Side chains at the interface between a nanobody and a GreA/GreB domain

The target came from a bacterial protein containing a transcription elongation factor GreA/GreB C-terminal domain, and its sequence was: MQTVAAVVPARARAQAKDRVELGCRVVVREARSRRAHTLTLVSPGEADPERDHISTESPLGQALLGRRLGESITIRAPIGELQYHIIEIT

The starting binder was a nanobody (VHH) of 118 residues: QVQLQESGGGLVQAGGSLRLSCAASGSISSFDPMGWYRQAPGKEREFVAAISSGGSTNYADSVKGRFTISRDNAKNTVYLQMNSLKPEDTAVYYCAVFSLGEEEYNYWGQGTQVTVSS

Predicted complex (target, then binder):
């Protein structure tokens, strides 16, 4: 009989977490120092500097959104340019 | 709110040294670079040095080899060791935090006077 349980898919999840989007945990490596930093992208108003929860509207958040694993970003700040490599997205 | 407290300024003879400190109170992101600018009377504020949270540094050409910036992330404190001071280094030195994780926030201290006499 035709009892099709509509499987409501869980929210589509990239099998290979390959793009940065709201809610992602991202690991970046600073190019010059080679030190890694972990952050989480959150909505504006949910930023929490002590937990490295970074607003999607911040300079860093804007530079990361939509980027793929392995890409580099450059942030221009009044004190100079900072370059990061994206090494993990989950 | 982040507040910045500078210390260590003063009067020193040419060739001397000073060490500036700047402590940030409040929450800053582990990504936020810290740095120093200076402004001499009648001149525009100019960049001196900056340090990323990972320890990468940048210096104005006029201070390279004489000034060293460092930071203690546990204390949210940045330091500027100023050696071989010249009269041209006389200025008000401002500590700054440049937020990368917040939408529009650059934070500045009130400044500390450094005077280098000949």
């Amino acid at each position: 009989m035709q009892t099709v349980a509509a499987v409501v898919p869980a929210r589509a999840r990239a099998q290979a977490k390959d793009r940065v989007e709201l809610g992602c945990r991202v690991v970046v490596r600073e190019a010059r120092s080679r030190r890694a930093h972990t952050l989480t992208l959150v909505s504006p108003g949910e930023a929490d500097p002590e937990r490295d929860h970074i607003s999607t509207e911040s300079p860093l958040g804007q530079a990361l959104l939509g980027r793929r694993l392995g890409e580099s970003i450059t942030i221009r700040a009044p004190i100079g340019e900072l370059q990061y490599h994206i090494i993990e997205i989950t | 709110q982040v507040q910045l407290q500078e210390s260590g300024g003063g009067l020193v003879q040419a060739g001397g040294s000073l060490r500036l400190s700047c402590a940030a109170s409040g929450s800053i992101s582990s990504f936020d670079p810290m740095g120093w600018y200076r402004q001499a009377p009648g001149k525009e504020r100019e960049f001196v040095a900056a340090i990323s949270s990972g320890g990468s540094t940048n210096y104005a050409d006029s201070v390279k080899g004489r000034f060293t910036i460092s930071r203690d992330n546990a204390k949210n404190t940045v330091y500027l060791q100023m050696n071989s001071l010249k009269p041209e280094d006389t200025a008000v030195y401002y500590c700054a935090v440049f937020s990368l994780g917040e939408e529009e926030y650059n934070y500045w201290g009130q400044g500390t006077q450094v005077t280098v006499s000949s």

Residues are numbered sequentially along each chain, not by an antibody scheme. The site combined target strand residues, including E30, H37, L39, D52 and S55, with the helical P49, E50, P59 and L60 and the loop residues P78 and I79. The binder's CDR1 lay against target P49, E50 and D52, CDR2 reached E30 and I79, and CDR3 ran along S55 to L60. All structures and binding effects here came from computation, not measurement.

Each candidate carried mutations in the binder and was compared with the reference, the best design up to that point, which was initially the starting nanobody.

Following F31I in CDR1 and G101L in CDR3, the target was predicted to be bound far more weakly. Binder F31 had nestled among target V28, H37, T38, L39, D52, L60 and Y84, while G101 had made a backbone hydrogen bond with target S55. The candidate had no reliable pose. Isoleucine may have underfilled the ring's place, or leucine may have crowded the backbone pairing.

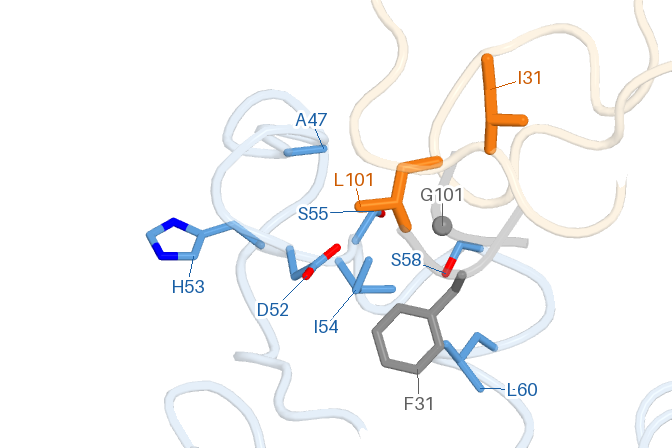
F31I and G101L laid onto the earlier pose near target I54, S55 and L60, with old side chains gray, new ones orange and target residues blue. In every panel, a dashed line is a polar contact in that particular model; the text counts only contacts that most of the models share.

For S27Y in CDR1 and G54I in CDR2, the predicted change in binding was negligible. Tyrosine kept the serine's contact with target P49 and E50 but lost its hydrogen bond to E50. Isoleucine exchanged the glycine's backbone bond to target E30 for packing against E30, S33 and R35. New packing may have offset the lost bonds, and the reference stayed.

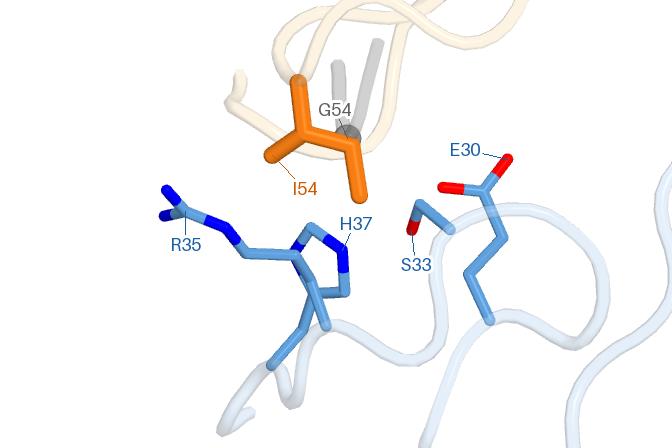
G54I beside target E30, S33, R35 and H37.

The variant with S52T in CDR2 and E102P in CDR3 had far lower predicted affinity. Binder S52 had hydrogen-bonded to target E30, and E102 had rested on target P49, but the new complex could not be placed with confidence. Threonine retains a hydroxyl, whereas proline removes the backbone NH and restricts the loop, making it the likelier culprit.

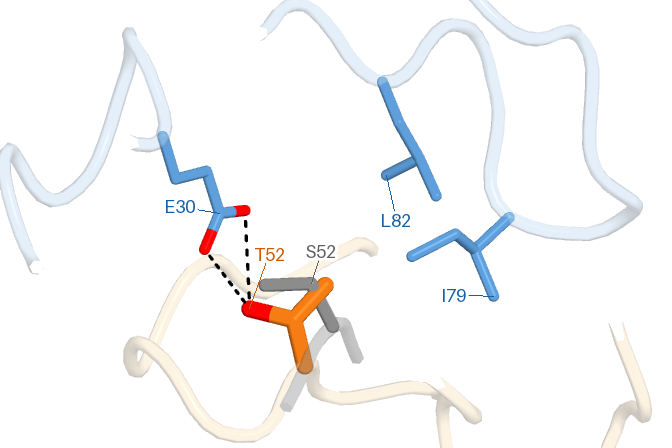
S52T near target E30, I79 and L82.

Predicted affinity after G54V in CDR2 and L100F in CDR3 was sharply reduced. Both original residues had bonded through their backbones, G54 to target E30 and L100 to target S58 and L60. No dependable pose emerged. Since the similarly branched isoleucine had been tolerated at binder position 54, suspicion fell on the bulky ring at 100.

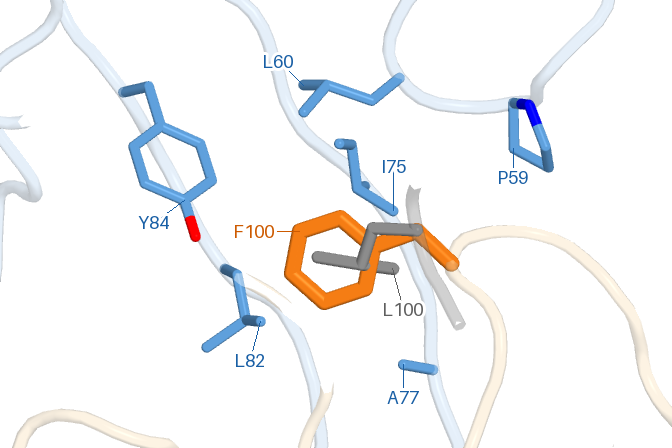
L100F among target P59, L60, L82 and Y84.

With A50M in CDR2 and F98M in CDR3, the target was expected to be bound about as well as by the reference. Methionine 50 touched target I79, as alanine had, while methionine 98 met target A77 in place of the ring's partners, P78 and I79. This nonpolar loop seemed to accept flexible, greasy substitutes, but the candidate was not kept.

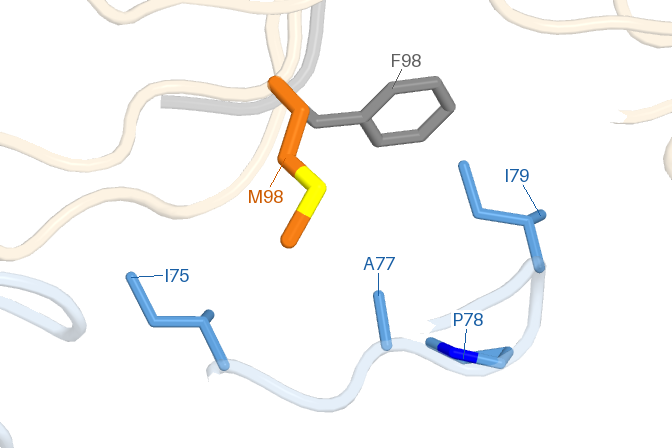
F98M beside target A77, P78 and I79.

The computed effect of F98D and E102L, both in CDR3, was a large decrease in binding. The candidate's position on the target was uncertain. Aspartate replaced a ring that had covered target P78 and I79, and burying a charge against such groups is usually costly. That was a plausible cause, although the replacement of the binder's glutamate beside target P49 could also have contributed.

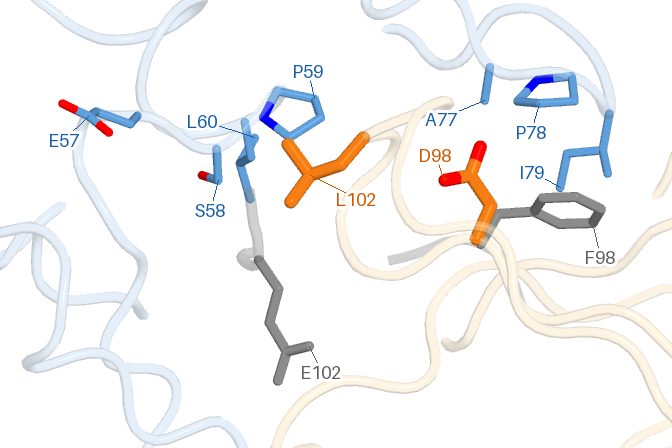
E102L and F98D laid onto the earlier pose near target S58, P59, P78 and I79.

The candidate bearing G54N in CDR2 and L100I in CDR3 fell far below the reference in predicted affinity. It gave no trustworthy pose, so the fate of the backbone bonds to target E30, S58 and L60 was unknown. Isoleucine branches closer to the backbone than leucine and might have disturbed the pairing at binder position 100, though asparagine's share could not be separated.

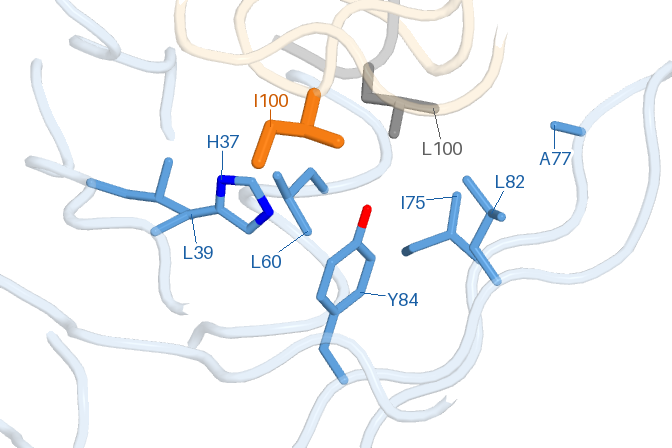
L100I among target L39, L60, L82 and Y84.

Modelled affinity after S27E and S29T, both in CDR1, was essentially unchanged. Both new residues still touched target P49, but the serines' hydrogen bonds to target E50 and D52 disappeared, as did binder F31's contact with target V28. Those bonds appeared dispensable, and even an added negative charge near this acidic patch carried no clear net penalty. The reference was retained.

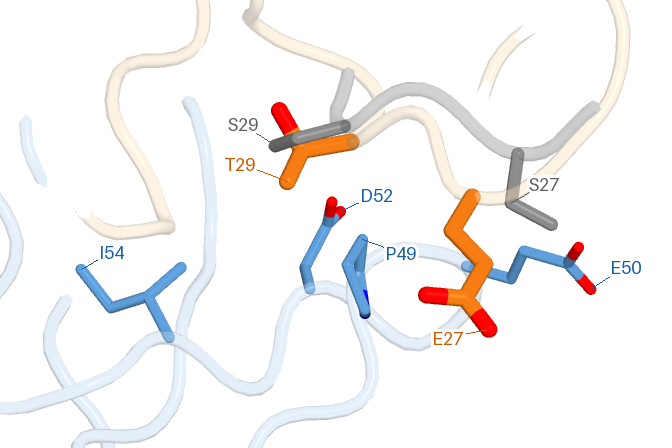
S29T and S27E near target P49, E50 and D52.

Following F31Y in CDR1 and S99I in CDR3, the target was predicted to be bound less well. Binder S99 had only grazed target P59, whereas F31 had been closely surrounded. Tyrosine's hydroxyl may have fitted poorly near target L39 and L60, or isoleucine may have crowded CDR3. With the pose unresolved, neither idea could be checked.

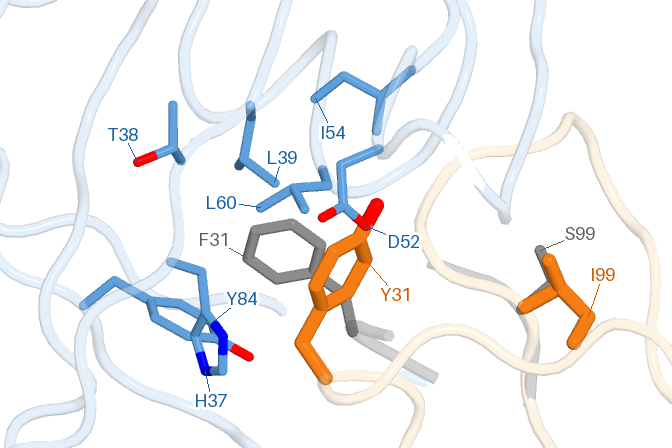
F31Y and S99I near target H37, L39, L60 and Y84.

For S52T in CDR2 with E102N in CDR3, the predicted change in binding was a large increase. Threonine kept the hydrogen bond to target E30 and added packing against it. Asparagine only brushed target A47, P49, S58 and P59, where glutamate had leaned on P49, so its benefit, if any, may have been the removal of charge near an acidic surface. The earlier S52T candidate differed only in having proline at 102, which implicated proline in that loss. The present gain could not be divided between the mutations, and both entered the new reference.

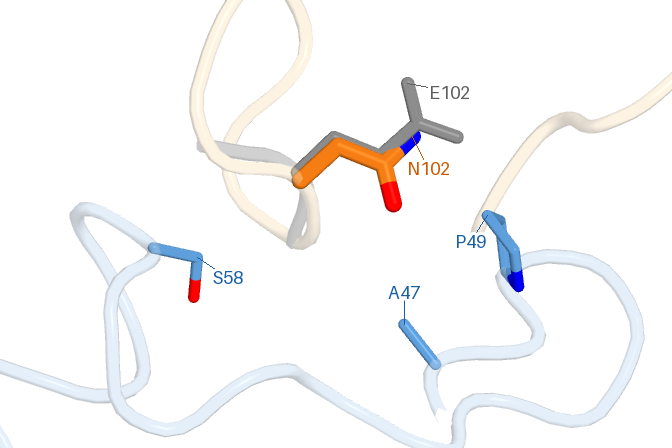
E102N near target A47, P49 and S58.

The variant with P33Y in CDR1 and G101V in CDR3 showed a steep drop in predicted affinity. Tyrosine extended the proline's contact with target I79 to L82. Valine packed against target I54, but the glycine's backbone bond with target S55 was gone. Extra nonpolar contact apparently could not compensate for losing that bond, the proline's rigidity, or both.

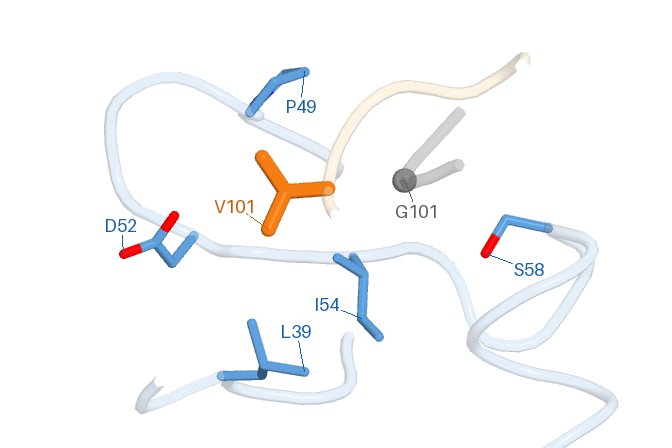
G101V near target P49, I54 and S58.

Predicted affinity after S27L in CDR1 and A50L in CDR2 was greatly reduced. Leucine 27 added target E50 to the serine's contact with P49, and leucine 50 still met target I79. Elsewhere, however, binder F31 lost target V28 and Y84, and binder P33 lost I79. Methionine had been tolerated at 50, so the less adaptable, branched leucine may have shifted the binder, although the mutation at 27 was not excluded.

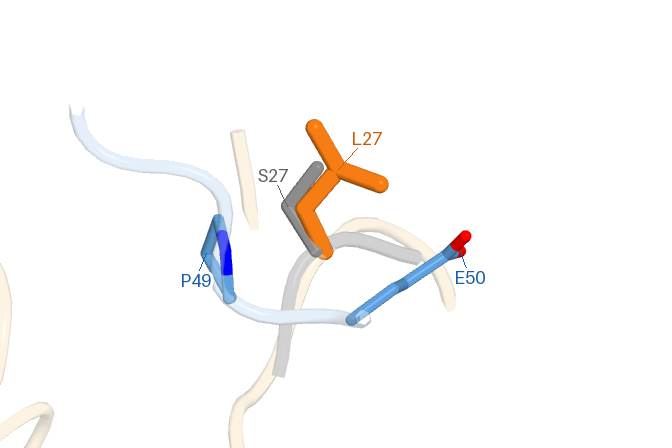
S27L beside target P49 and E50.

With S27H in CDR1 and E103T in CDR3, the target was predicted to be bound better. Histidine traded the serine's contact with target P49 for packing and a hydrogen bond with E50. Threonine gave up the glutamate's bond to target S55 but stayed against target E57, without placing one negative charge beside another. Either the new bond or the relief of repulsion could have helped, and both mutations were carried into the reference.

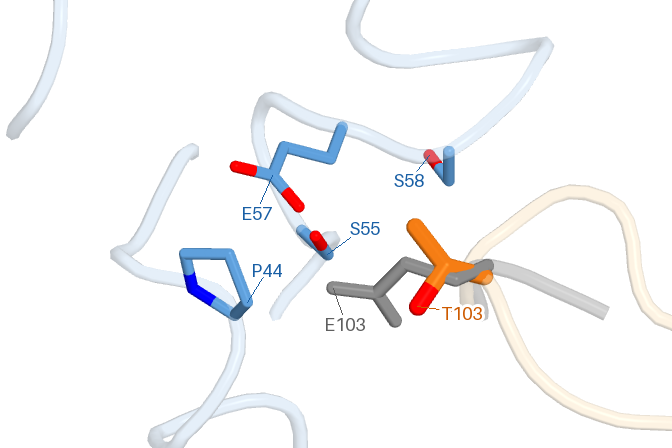
E103T near target S55, E57 and S58.

The computed effect of I28Y and S29L, both in CDR1, was a large loss of binding. Tyrosine, like the isoleucine before it, made only glancing contact around target P49. Leucine packed against target P49 and I54 but could not keep the serine's bond to D52. Binder S30 also lost its bonds to target D52, and F31 lost target V28, suggesting that the loop had shifted.

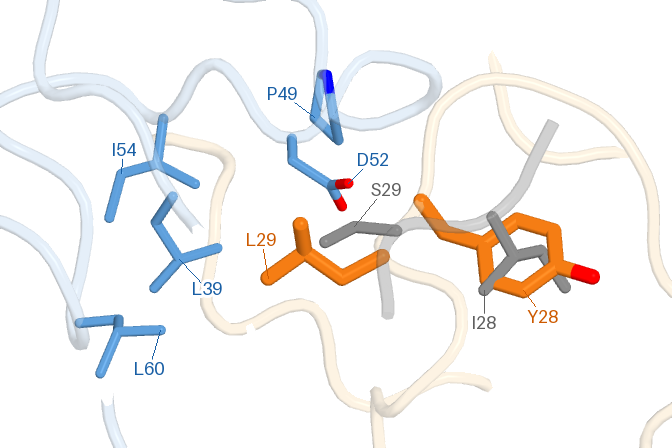
S29L and I28Y near target P49, D52 and I54.

The candidate bearing H27F in CDR1 and G101L in CDR3 had much lower modelled affinity. Phenylalanine lay against target P49 and E50 without histidine's hydrogen bond. Leucine reached target P49, I54 and L60, but the backbone bond to S55 vanished, along with some CDR1 bonds to target D52. As with valine, a side chain at binder position 101 seemed to obstruct the close approach that glycine allowed.

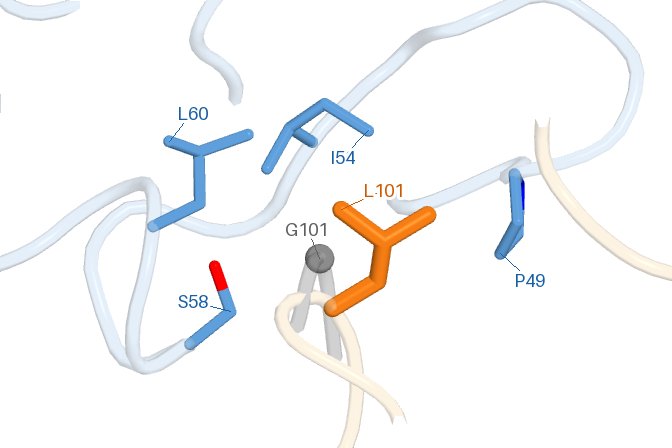
G101L among target P49, I54, S58 and L60.

Expected affinity after G54L in CDR2 and L100N in CDR3 was reduced. Leucine 54 packed against target E30, R35 and H37 and made a backbone bond to S33, where glycine had by then made little contact. Asparagine preserved the backbone bonds to target S58 and L60. The contacts did not explain the loss, though a polar amide may have suited the nonpolar surroundings of binder position 100 poorly.

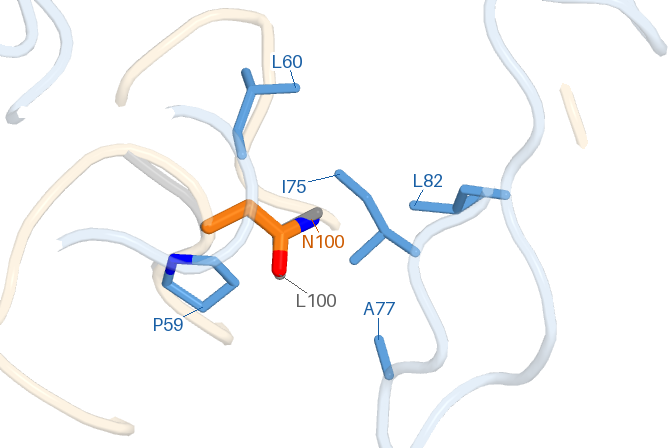
L100N near target P59, L60, I75 and L82.

Following S29L in CDR1 and N102L in CDR3, the target was predicted to be bound about as well as by the reference, which stayed. Leucine 29 again met target P49 and I54, and binder positions 29 and 30 again lost their bonds to target D52. Leucine 102 turned asparagine's light contacts into packing on target P49. Losing the D52 bonds was therefore not always costly, which hinted that I28Y had mattered in the earlier pairing with S29L.

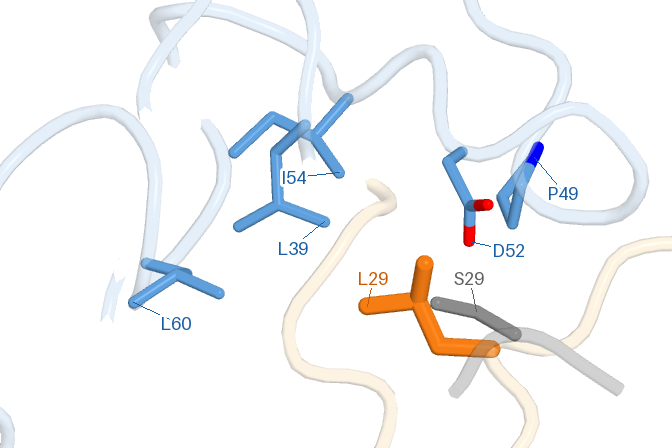
S29L near target P49, D52 and I54.

The best design overall carried S27H, S52T, E102N and E103T. Its predicted binding was far better than that of the start, with moderate confidence in the modelled interface. Its sequence was: QVQLQESGGGLVQAGGSLRLSCAASGHISSFDPMGWYRQAPGKEREFVAAITSGGSTNYADSVKGRFTISRDNAKNTVYLQMNSLKPEDTAVYYCAVFSLGNTEYNYWGQGTQVTVSS

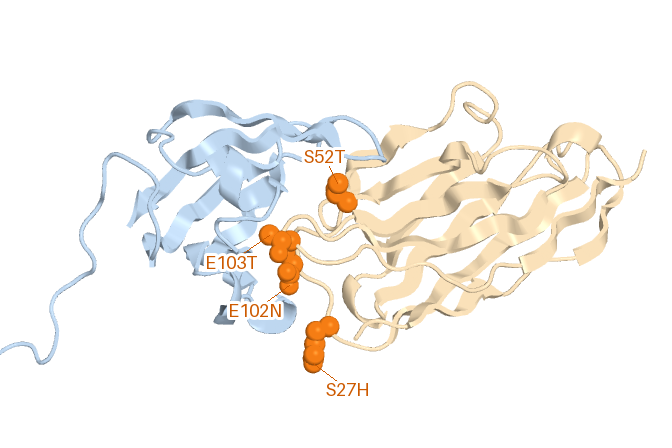
The final complex, with the target pale blue, the binder pale orange and side chains that differ from the start shown as orange spheres.

Taken together, the predictions favored keeping binder F31 in the patch around target L39, L60 and Y84, with L100 and G101 holding the CDR3 backbone against target S55, S58 and L60. Every candidate altering one of these scored below its reference, although each also carried another mutation. The target's P78 and I79 loop was best matched by nonpolar residues, with binder P33, A50 and F98 retained and methionine tolerated at 50 and 98.

Around the target's acidic residues, the predictions favored polar side chains without negative charge: binder H27 at E50, T52 at E30 and T103 beside E57. Binder position 102 accepted asparagine or, alongside S29L, leucine, and the serine bonds to target D52 could be traded for packing. The models argued against proline at 102, charge at 98, any of the tested side chains at 101, and added bulk that gained contacts while displacing the existing fit.